The target is a YbaK/aminoacyl-tRNA synthetase-associated domain-containing protein from a Micrarchaeota archaeon: MNEFEKKLADFISDNGINAEHLIFETSCHTVEEACASCGATPEDFVKNVSVVNKKTGEFMVAIVPGEKKLDWKKLYVLVGSRDLRMATSEEVLEKTGFPAGGTPSFGYAARFFIDNGVFEKKLVYSGGGSTFALTRVSTDEILRANQGTKADLAKD

The starting binder is a 123-residue nanobody: QVQLQESGGGLVQAGGSLRLSCAASERTLSAYKMGWFRQAPGREREFLAQIRWLSGKTYYAESVKDRTTISRDNAKNTVYLEMNNLNADDTGIYFCAAGLRYPRDPGVGFDYWGQGTQVTVSS

The predicted pose of the binder on its target:
């Protein structure tokens, strides 16, 4: 277990989060690779899209179903700003403490938004702290753990 | 990055109680632990209590655990310290602190600090 995986495991344990932390010998860097590693489909995943406000520096994470894409227009309306962009890999590591492609849905400081469609599933896979790890967790537990805002964020 | 502002310090009579507040500037604190420390003149800064924001789980220094309570109010992004049965040894500057939950040890890994508030216990 590397330092990132251990950090997330400690957060899960210390906060009594009901999540299964899965570590693989094969890459989970992409949704396709993660599906191969755990035997699931893209509909069983969420994506954690890291977003930065270019003017204020505010760090946000938009969580959408794995088979869908973030609708930037909906996010602009929700946030009240068009100064939003995707975070770089360097910014993700700096702001979350986890590498891009392994970012979990909780365990770091961010303003979280969760697409309403995520809650159509009871149980999902999310990032596990590294590109070789996943978390298996209920959608209600994600909301409890990150205290995010439910909203419409995914493309139709 | 969180900014912290303590309030509620001042003069307190021996045998009395204090209640300190610490307002945090961050929108969500779910990943943070919050803590209280104090420093008497000429002494090292002393850990008193901490709370994990998300779970509400608390840890207390052994020396004060029987008379001390740490709590938080999610709606106000505020952490509180209550301490009863004060004596002269409780005089000092009380600091609010925050850290992200790594490392795990109680009283360790606090990176953000308030300015402190003076508490003076008179006889």
């Amino acid at each position: 277990m590397n330092e990132f995986e251990k950090k997330l495991a400690d957060f899960i344990s210390d906060n009594g989060i009901n999540a299964e932390h899965l570590i693989f010998e094969t890459s989970c860097h992409t949704v396709e690779e993660a599906c191969a590693s755990c035997g699931a489909t893209p509909e069983d995943f969420v994506k954690n899209v890291s977003v930065v406000n270019k003017k204020t520096g505010e760090f946000m994470v938009a969580i959408v179903p794995g088979e869908k894409k973030l609708d930037w227009k909906k996010l602009y309306v929700l946030v009240g700003s068009r100064d939003l962009r995707m975070a770089t890999s360097e910014e993700v590591l700096e702001k979350t403490g986890f590498p891009a492609g392994g970012t979990p849905s909780f365990g770091y400081a961010a303003r979280f938004f969760i697409d309403n469609g995520v809650f159509e599933k009871k149980l999902v896979y999310s990032g596990g702290g590294s590109t070789f790890a996943l978390t298996r967790v209920s959608t209600d537990e994600i909301l409890r753990a990150n205290q995010g805002t439910k909203a419409d964020l995914a493309k139709d | 990055q969180v900014q912290l502002q303590e309030s509620g310090g001042g003069l307190v009579q021996a045998g009395g109680s204090l209640r300190l507040s610490c307002a945090a500037s961050e929108r969500t604190l779910s990943a943070y632990k919050m803590g209280w420390f104090r420093q008497a003149p000429g002494r090292e800064r002393e850990f008193l209590a901490q709370i994990r924001w998300l779970s509400g789980k608390t840890y207390y220094a052994e020396s004060v655990k029987d008379r001390t309570t740490i709590s938080r109010d999610n709606a106000k992004n505020t952490v509180y310290l209550e301490m009863n049965n004060l004596n002269a040894d409780d005089t000092g500057i009380y600091f609010c602190a925050a850290g992200l939950r790594y490392p795990r040890d109680p009283g360790v890994g606090f990176d953000y600090w308030g300015q402190g508030t003076q508490v003076t216990v008179s006889s």

The site spans a helical face of the target (K6, K7, D10, F11, S13, D14, N15), other helical residues (L93, E94, T96, R144, A145), loops (I17, G97, G107 to A110, Q147) and strand residues E58 and R111. Numbering runs sequentially along each chain, with no antibody scheme. Nothing here is measured: the structures and effects on binding are a prediction model's guesses, presumably reasonable ones.

Round 1 makes replacements R27D in CDR1 and R52H in CDR2, and predicted binding is weaker. Neither the start nor the variant has a reliable placement on the target, so contacts cannot explain the difference. The start remains the current lead.

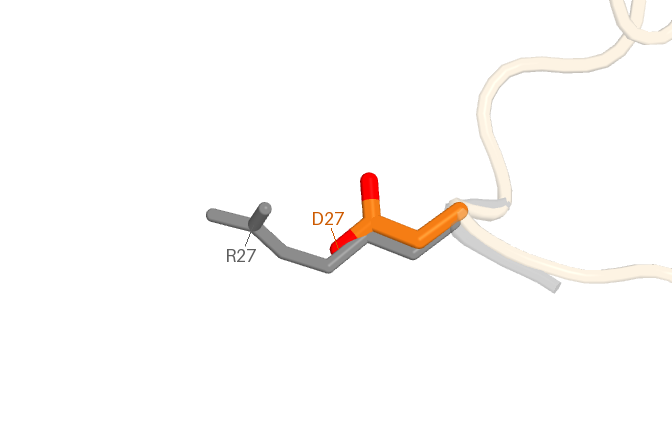
R27D, with the old binder laid onto the new pose, the old side chain gray and the new orange; target residues, otherwise blue, are too distant to draw. Here and below, any dashes link polar atoms that lie close in one sampled model; a bond that most other predictions lack is treated as absent in the text.

Round 2 brings L100A and P103N into CDR3, giving stronger predicted binding. The nanobody now settles into a defined pose, where its A100 grazes target A109 and its N103 makes no lasting contact. A smaller side chain or a freer backbone may help the loop fit, but their effects cannot be separated. Both replacements carry forward.

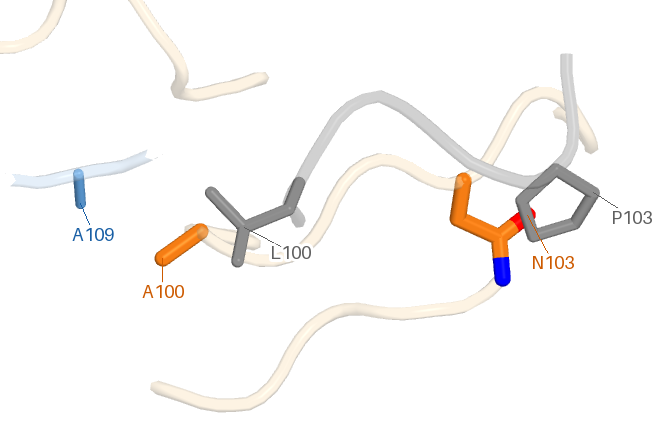
L100A and P103N, with target A109.

Round 3 tries L54Y in CDR2. Predicted binding is much weaker. The leucine nestles against target F11, N15, I17 and A145, whereas the variant cannot be placed with confidence. This largely nonpolar patch probably lacks room for a tyrosine ring, and the leucine stays.

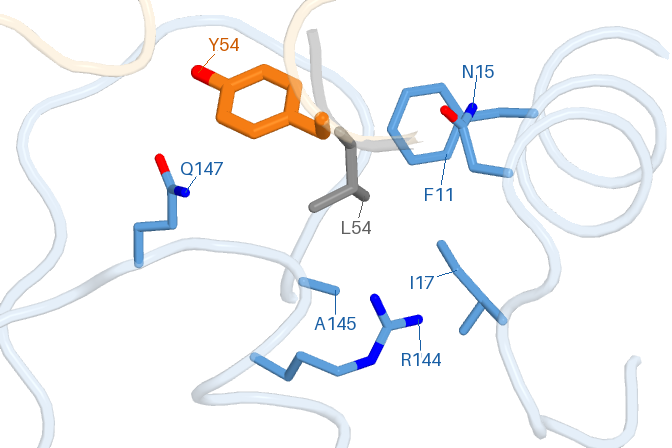
L54Y laid onto the earlier pose, among target F11, N15, I17 and A145.

Round 4, S30N in CDR1, weakens predicted binding. The serine hydrogen-bonds to the backbone of target A145 and rests against Q147. With asparagine the pose becomes uncertain, perhaps because the longer amide cannot reproduce the hydroxyl's geometry. The current lead is unchanged.

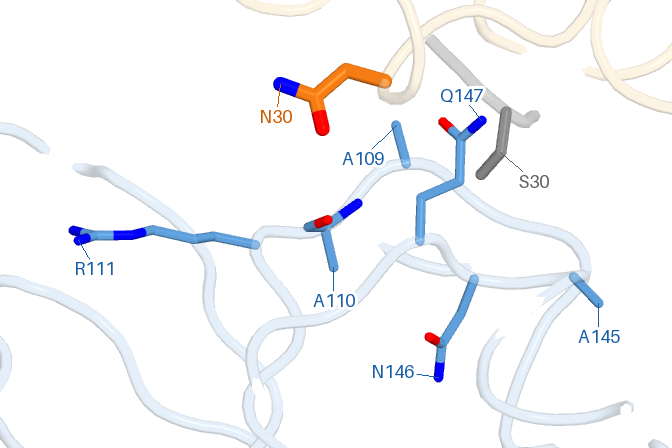
S30N laid onto the earlier pose, near target A145, N146 and Q147.

Round 5 pairs R52L with R101Q in CDR3, and predicted binding strengthens. Binder R52 only brushed target N15, and binder R101 had no steady partner. Now the leucine lies against target D14, while the glutamine meets target F11 and hydrogen-bonds to N15. Binder Y102 loses its contacts with target D10, F11 and D14. Trading underused arginines for engaged neutral residues plausibly outweighs that loss, though neither replacement can be credited alone. The pair joins the current lead.

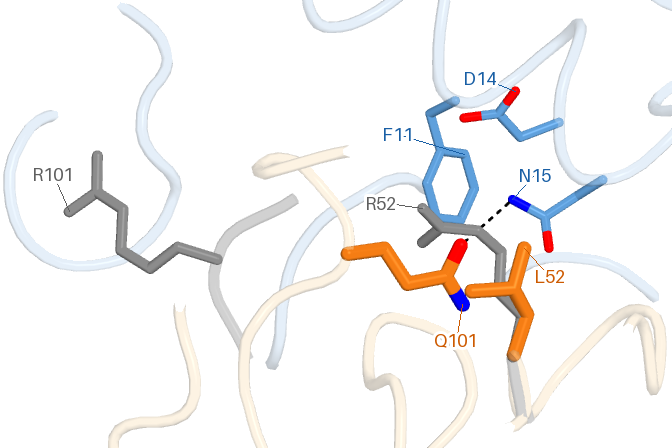
R101Q and R52L, with the old binder laid onto the new pose beside target F11, D14 and N15.

Round 6 combines S30T and L52I, for weaker predicted binding. Threonine still touches target Q147 but loses the hydrogen bond to the A145 backbone. Isoleucine exchanges packing against target D14 for a glancing contact with N15. Both branch close to the backbone, which may hinder their fit, and neither is kept.

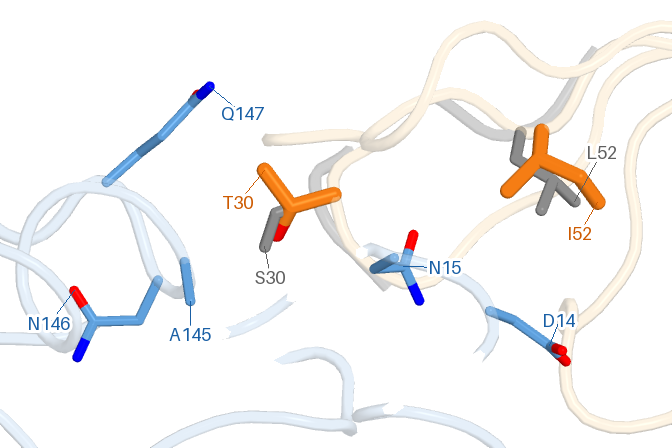
S30T and L52I, with target D14, N15, A145 and Q147.

Round 7 tests Y102F in CDR3. Predicted binding comes out weaker, so the tyrosine stays. Either ring leans on target K7, and the contacts leave the decline unexplained.

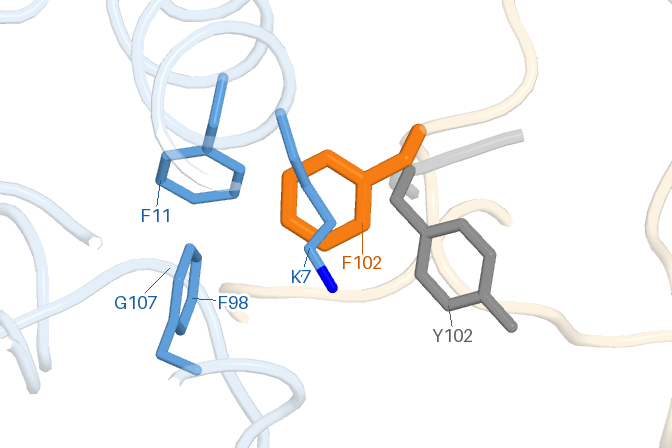
Y102F, with target K7, F11, F98 and G107.

Round 8 tests Y102V, and predicted binding is about the same. Valine, like tyrosine, sits against target K7. In this pose, then, neither the ring nor the hydroxyl seems essential, and hydroxyl loss alone cannot account for the phenylalanine result. The current lead keeps Y102.

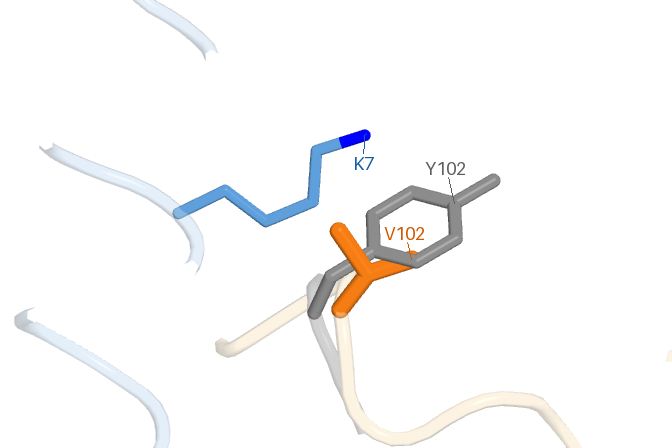
Y102V beside target K7.

Round 9 applies L54Y to the current lead, leaving predicted binding far weaker. The leucine's fit against target F11, N15, I17 and A145 again gives way to an unresolved pose. The apparent size limit persists after the changes at binder positions 52 and 101, and the variant is dropped.

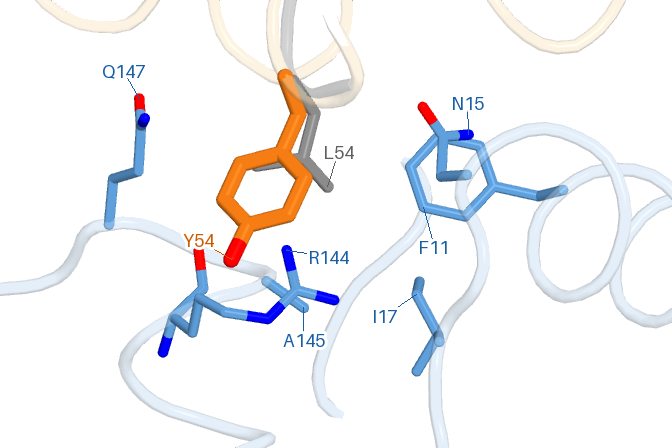
L54Y overlaid on the earlier pose, with target F11, N15, I17 and A145.

Round 10 introduces A31W in CDR1, and predicted binding weakens sharply. The alanine's methyl group lies against target Y108, while the tryptophan variant finds no dependable placement. The chains probably approach too closely here for so large a ring. Alanine is retained.

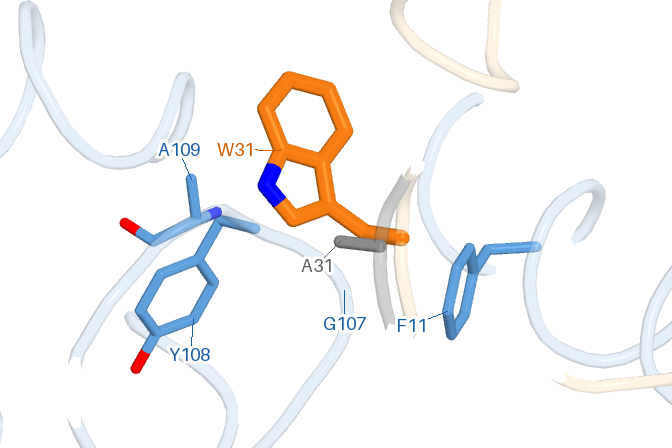
A31W, with target F11, G107, Y108 and A109.

Round 11 joins A31V with S55D in CDR2. Predicted binding is much weaker. The alanine touched target Y108 and the serine target N15, but the variant has no clear pose. Extra bulk at the first position or a new charge at the second could be responsible. Both are set aside.

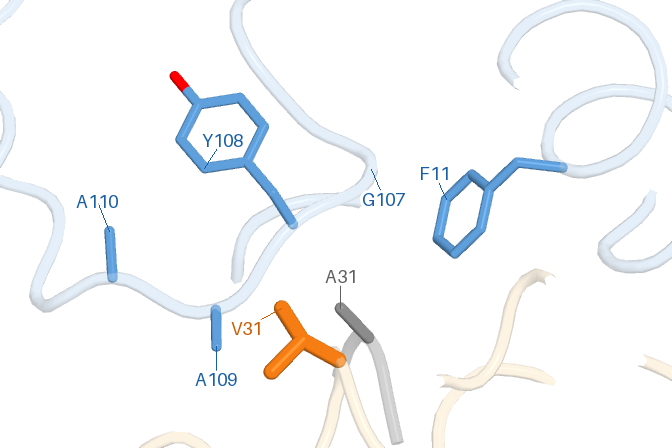
A31V laid onto the earlier pose, near target F11 and G107 to A110.

Round 12, R27F with L52I, yields weaker predicted binding. Binder R27 forms a salt bridge with target E58 while lying against the like-charged R111. Phenylalanine keeps the R111 contact but removes both attraction and repulsion. Isoleucine only skims target D14 and N15, where leucine packed against D14. Elsewhere, binder Q101 loses target F11 and N15, binder Y102 moves from target K7 to D10, and CDR1 gains contacts with target N146 and G107. Looser packing at position 52 echoes round 6, but L52I is isolated in neither round. The current lead stands.

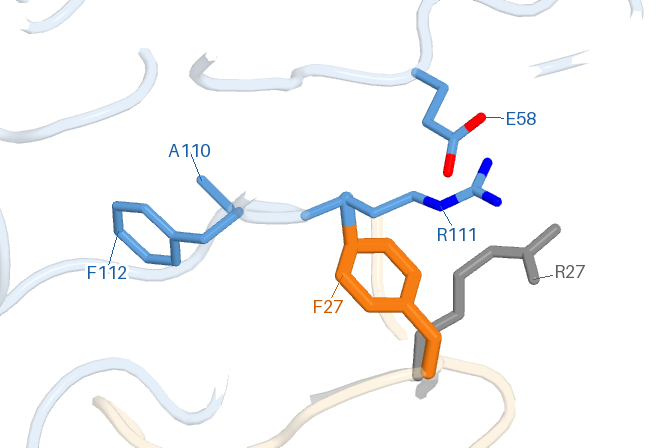
R27F, with target E58, A110, R111 and F112.

Round 13 makes Y32N in CDR1, and predicted binding is stronger. The tyrosine rested on target A109, whereas asparagine only brushes Y108 and A109, and the pose shifts. New hydrogen bonds link the backbones of binder A100 and target A109, the backbone of binder S55 and target N15, and binder Q101 and the backbone of target E94. Binder R27 leaves target E58 and R111. Removing the ring seems to allow a different seating, whose hydrogen bonds outweigh the lost salt bridge. This variant becomes the current lead.

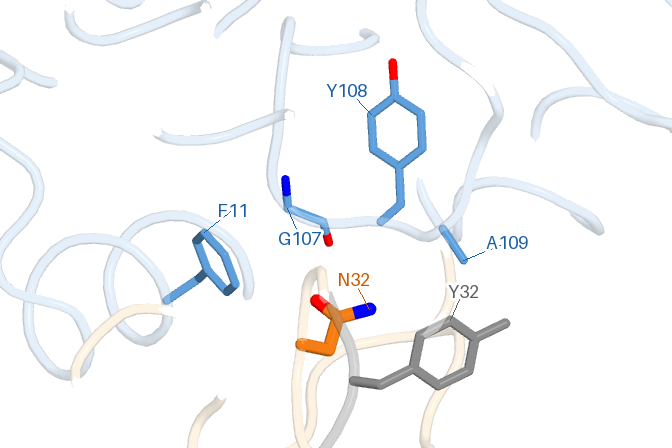
Y32N, with target F11, G107, Y108 and A109.

Round 14 couples A100E with Y102F, and predicted binding becomes far weaker. In the shifted pose, binder A100 bonds to the target A109 backbone, while binder Y102 lies across target D10, F11 and D14 and hydrogen-bonds to D14. The variant has no trustworthy pose and is discarded. Glutamate may crowd the backbone pairing, and phenylalanine cannot supply the hydroxyl's bond, so either could contribute.

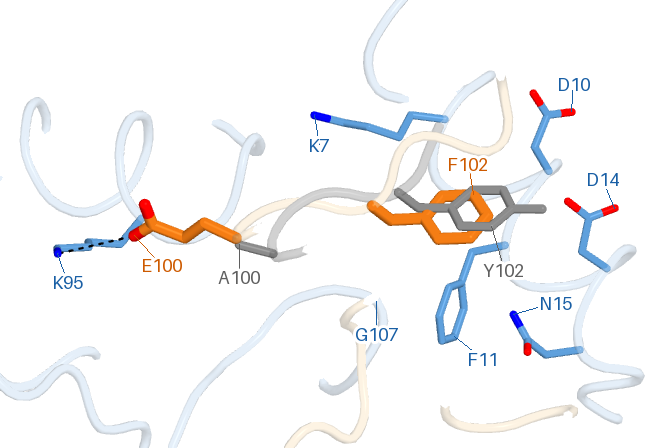
Y102F and A100E, with target D10, F11, D14, K95 and G107.

Round 15 places A100P and R104K in CDR3. The result is much weaker predicted binding, with no settled pose. Proline lacks a backbone NH and restricts the loop, which could break the pairing with target A109. Binder R104 forms salt bridges with target D10 and D14 despite nearby K6, and lysine may not span those acids as arginine's broad tip does. The two effects are not separated, and neither replacement is kept.

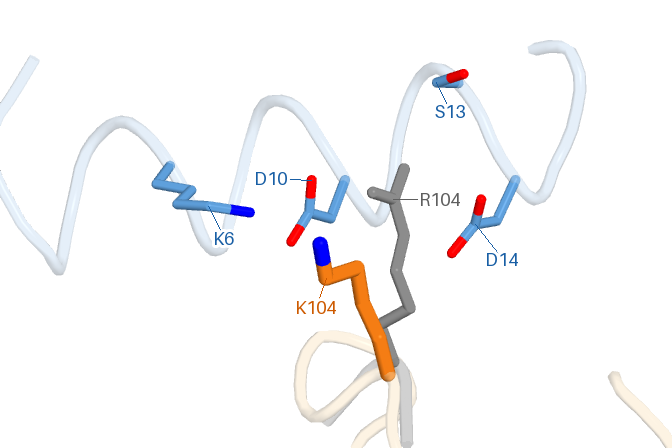
R104K laid onto the earlier pose, near target K6, D10, S13 and D14.

Round 16 tries S55Y with Q101N, and predicted binding is far weaker. The serine's backbone bonded to target N15. Tyrosine instead bonds to the N15 backbone and to R144, and lies against N15 and G16. Glutamine reached target K7, E94, T96 and G97, but the shorter asparagine keeps only the hydrogen bond to K7. Binder A100 also loses its bond with target A109, although binder N32 and R104 gain packing against target F11 and D14, respectively. The CDR3 losses may outweigh the gains, though either replacement could cause them. The current lead holds.

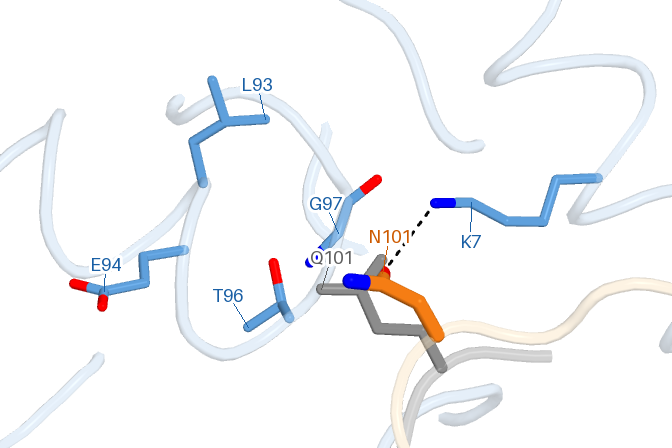
Q101N, with target K7, L93, E94, T96 and G97.

Round 17, Y102M, greatly weakens predicted binding. Tyrosine covered target D10, F11 and D14, and with methionine the placement is uncertain. A flexible chain offers neither the flat ring nor the hydroxyl for D14, suggesting that at least one matters in the shifted pose. Tyrosine stays.

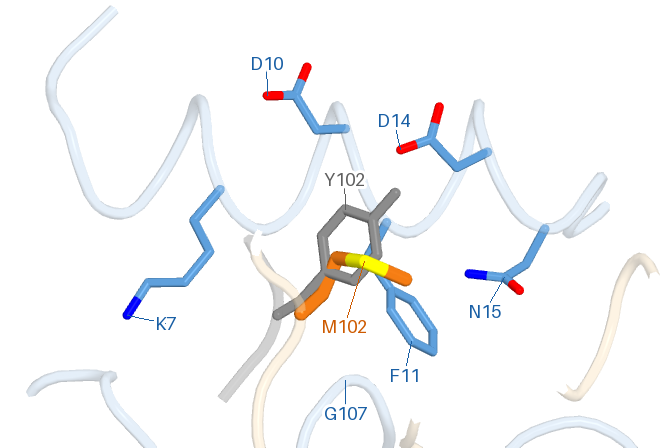
Y102M, with target K7, D10, F11 and D14.

Round 18 combines L54I and Y102I. Predicted binding is much weaker, and both are dropped. The leucine sat against target N15, I17 and A145 and the tyrosine against D10, F11 and D14, but the variant has no reliable pose. Given round 17, losing the tyrosine might suffice, so the effect of isoleucine at position 54 remains open.

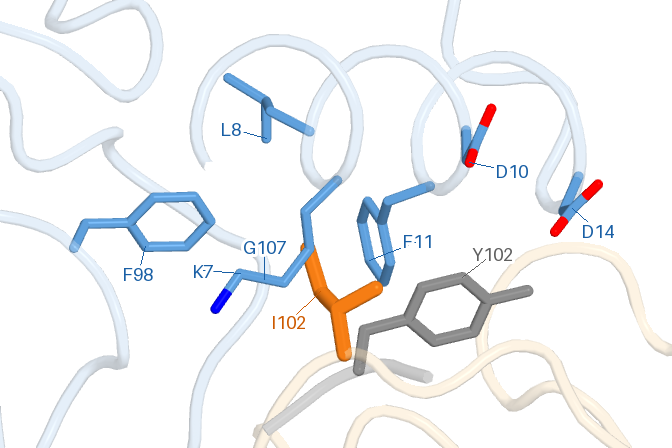
Y102I, with target K7, D10, F11, D14 and F98.

The best design overall comes from round 13 and carries Y32N, R52L, L100A, R101Q and P103N: QVQLQESGGGLVQAGGSLRLSCAASERTLSANKMGWFRQAPGREREFLAQILWLSGKTYYAESVKDRTTISRDNAKNTVYLEMNNLNADDTGIYFCAAGAQYNRDPGVGFDYWGQGTQVTVSS

Its predicted binding is far stronger than the start's, and its interface is modelled with moderate confidence.

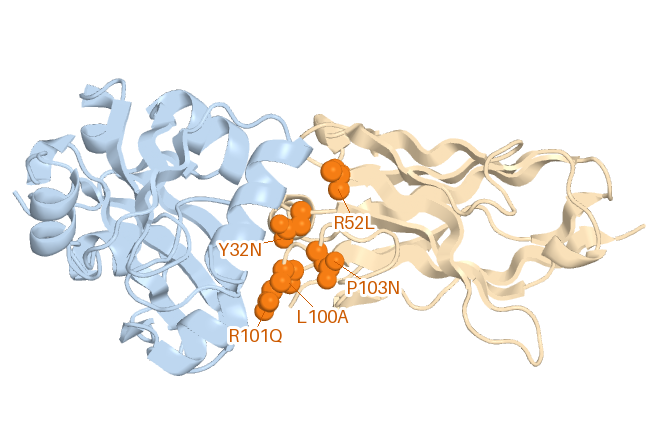
The whole final complex, with the target pale blue, the binder pale orange and side chains that differ from the start as orange spheres.

The predictions favor a binder that covers the target helix from K7 to N15 while pairing with the backbone of target A109. In CDR3, that means a small alanine at 100 for the backbone pairing and a glutamine at 101 long enough to reach target K7 and E94. Tyrosine at 102 lies along the helix and bonds to target D14, and arginine at 104 meets the acids D10 and D14. In CDR2, the preferred residues are leucine at 52 against target D14, leucine at 54 against I17 and A145, and serine at 55 beside N15. In CDR1, T28 rests on target A109 to R111, and compact residues are favored at 30, 31 and 32: serine, alanine and asparagine.

The clearest things to avoid, judging from single replacements, are large rings at binder positions 31, 32 and 54, asparagine at 30 and methionine at 102. The predictions also disfavor designs with isoleucine at 52, aspartate or tyrosine at 55, glutamate or proline at 100, asparagine at 101 or lysine at 104, but that evidence comes only from paired replacements.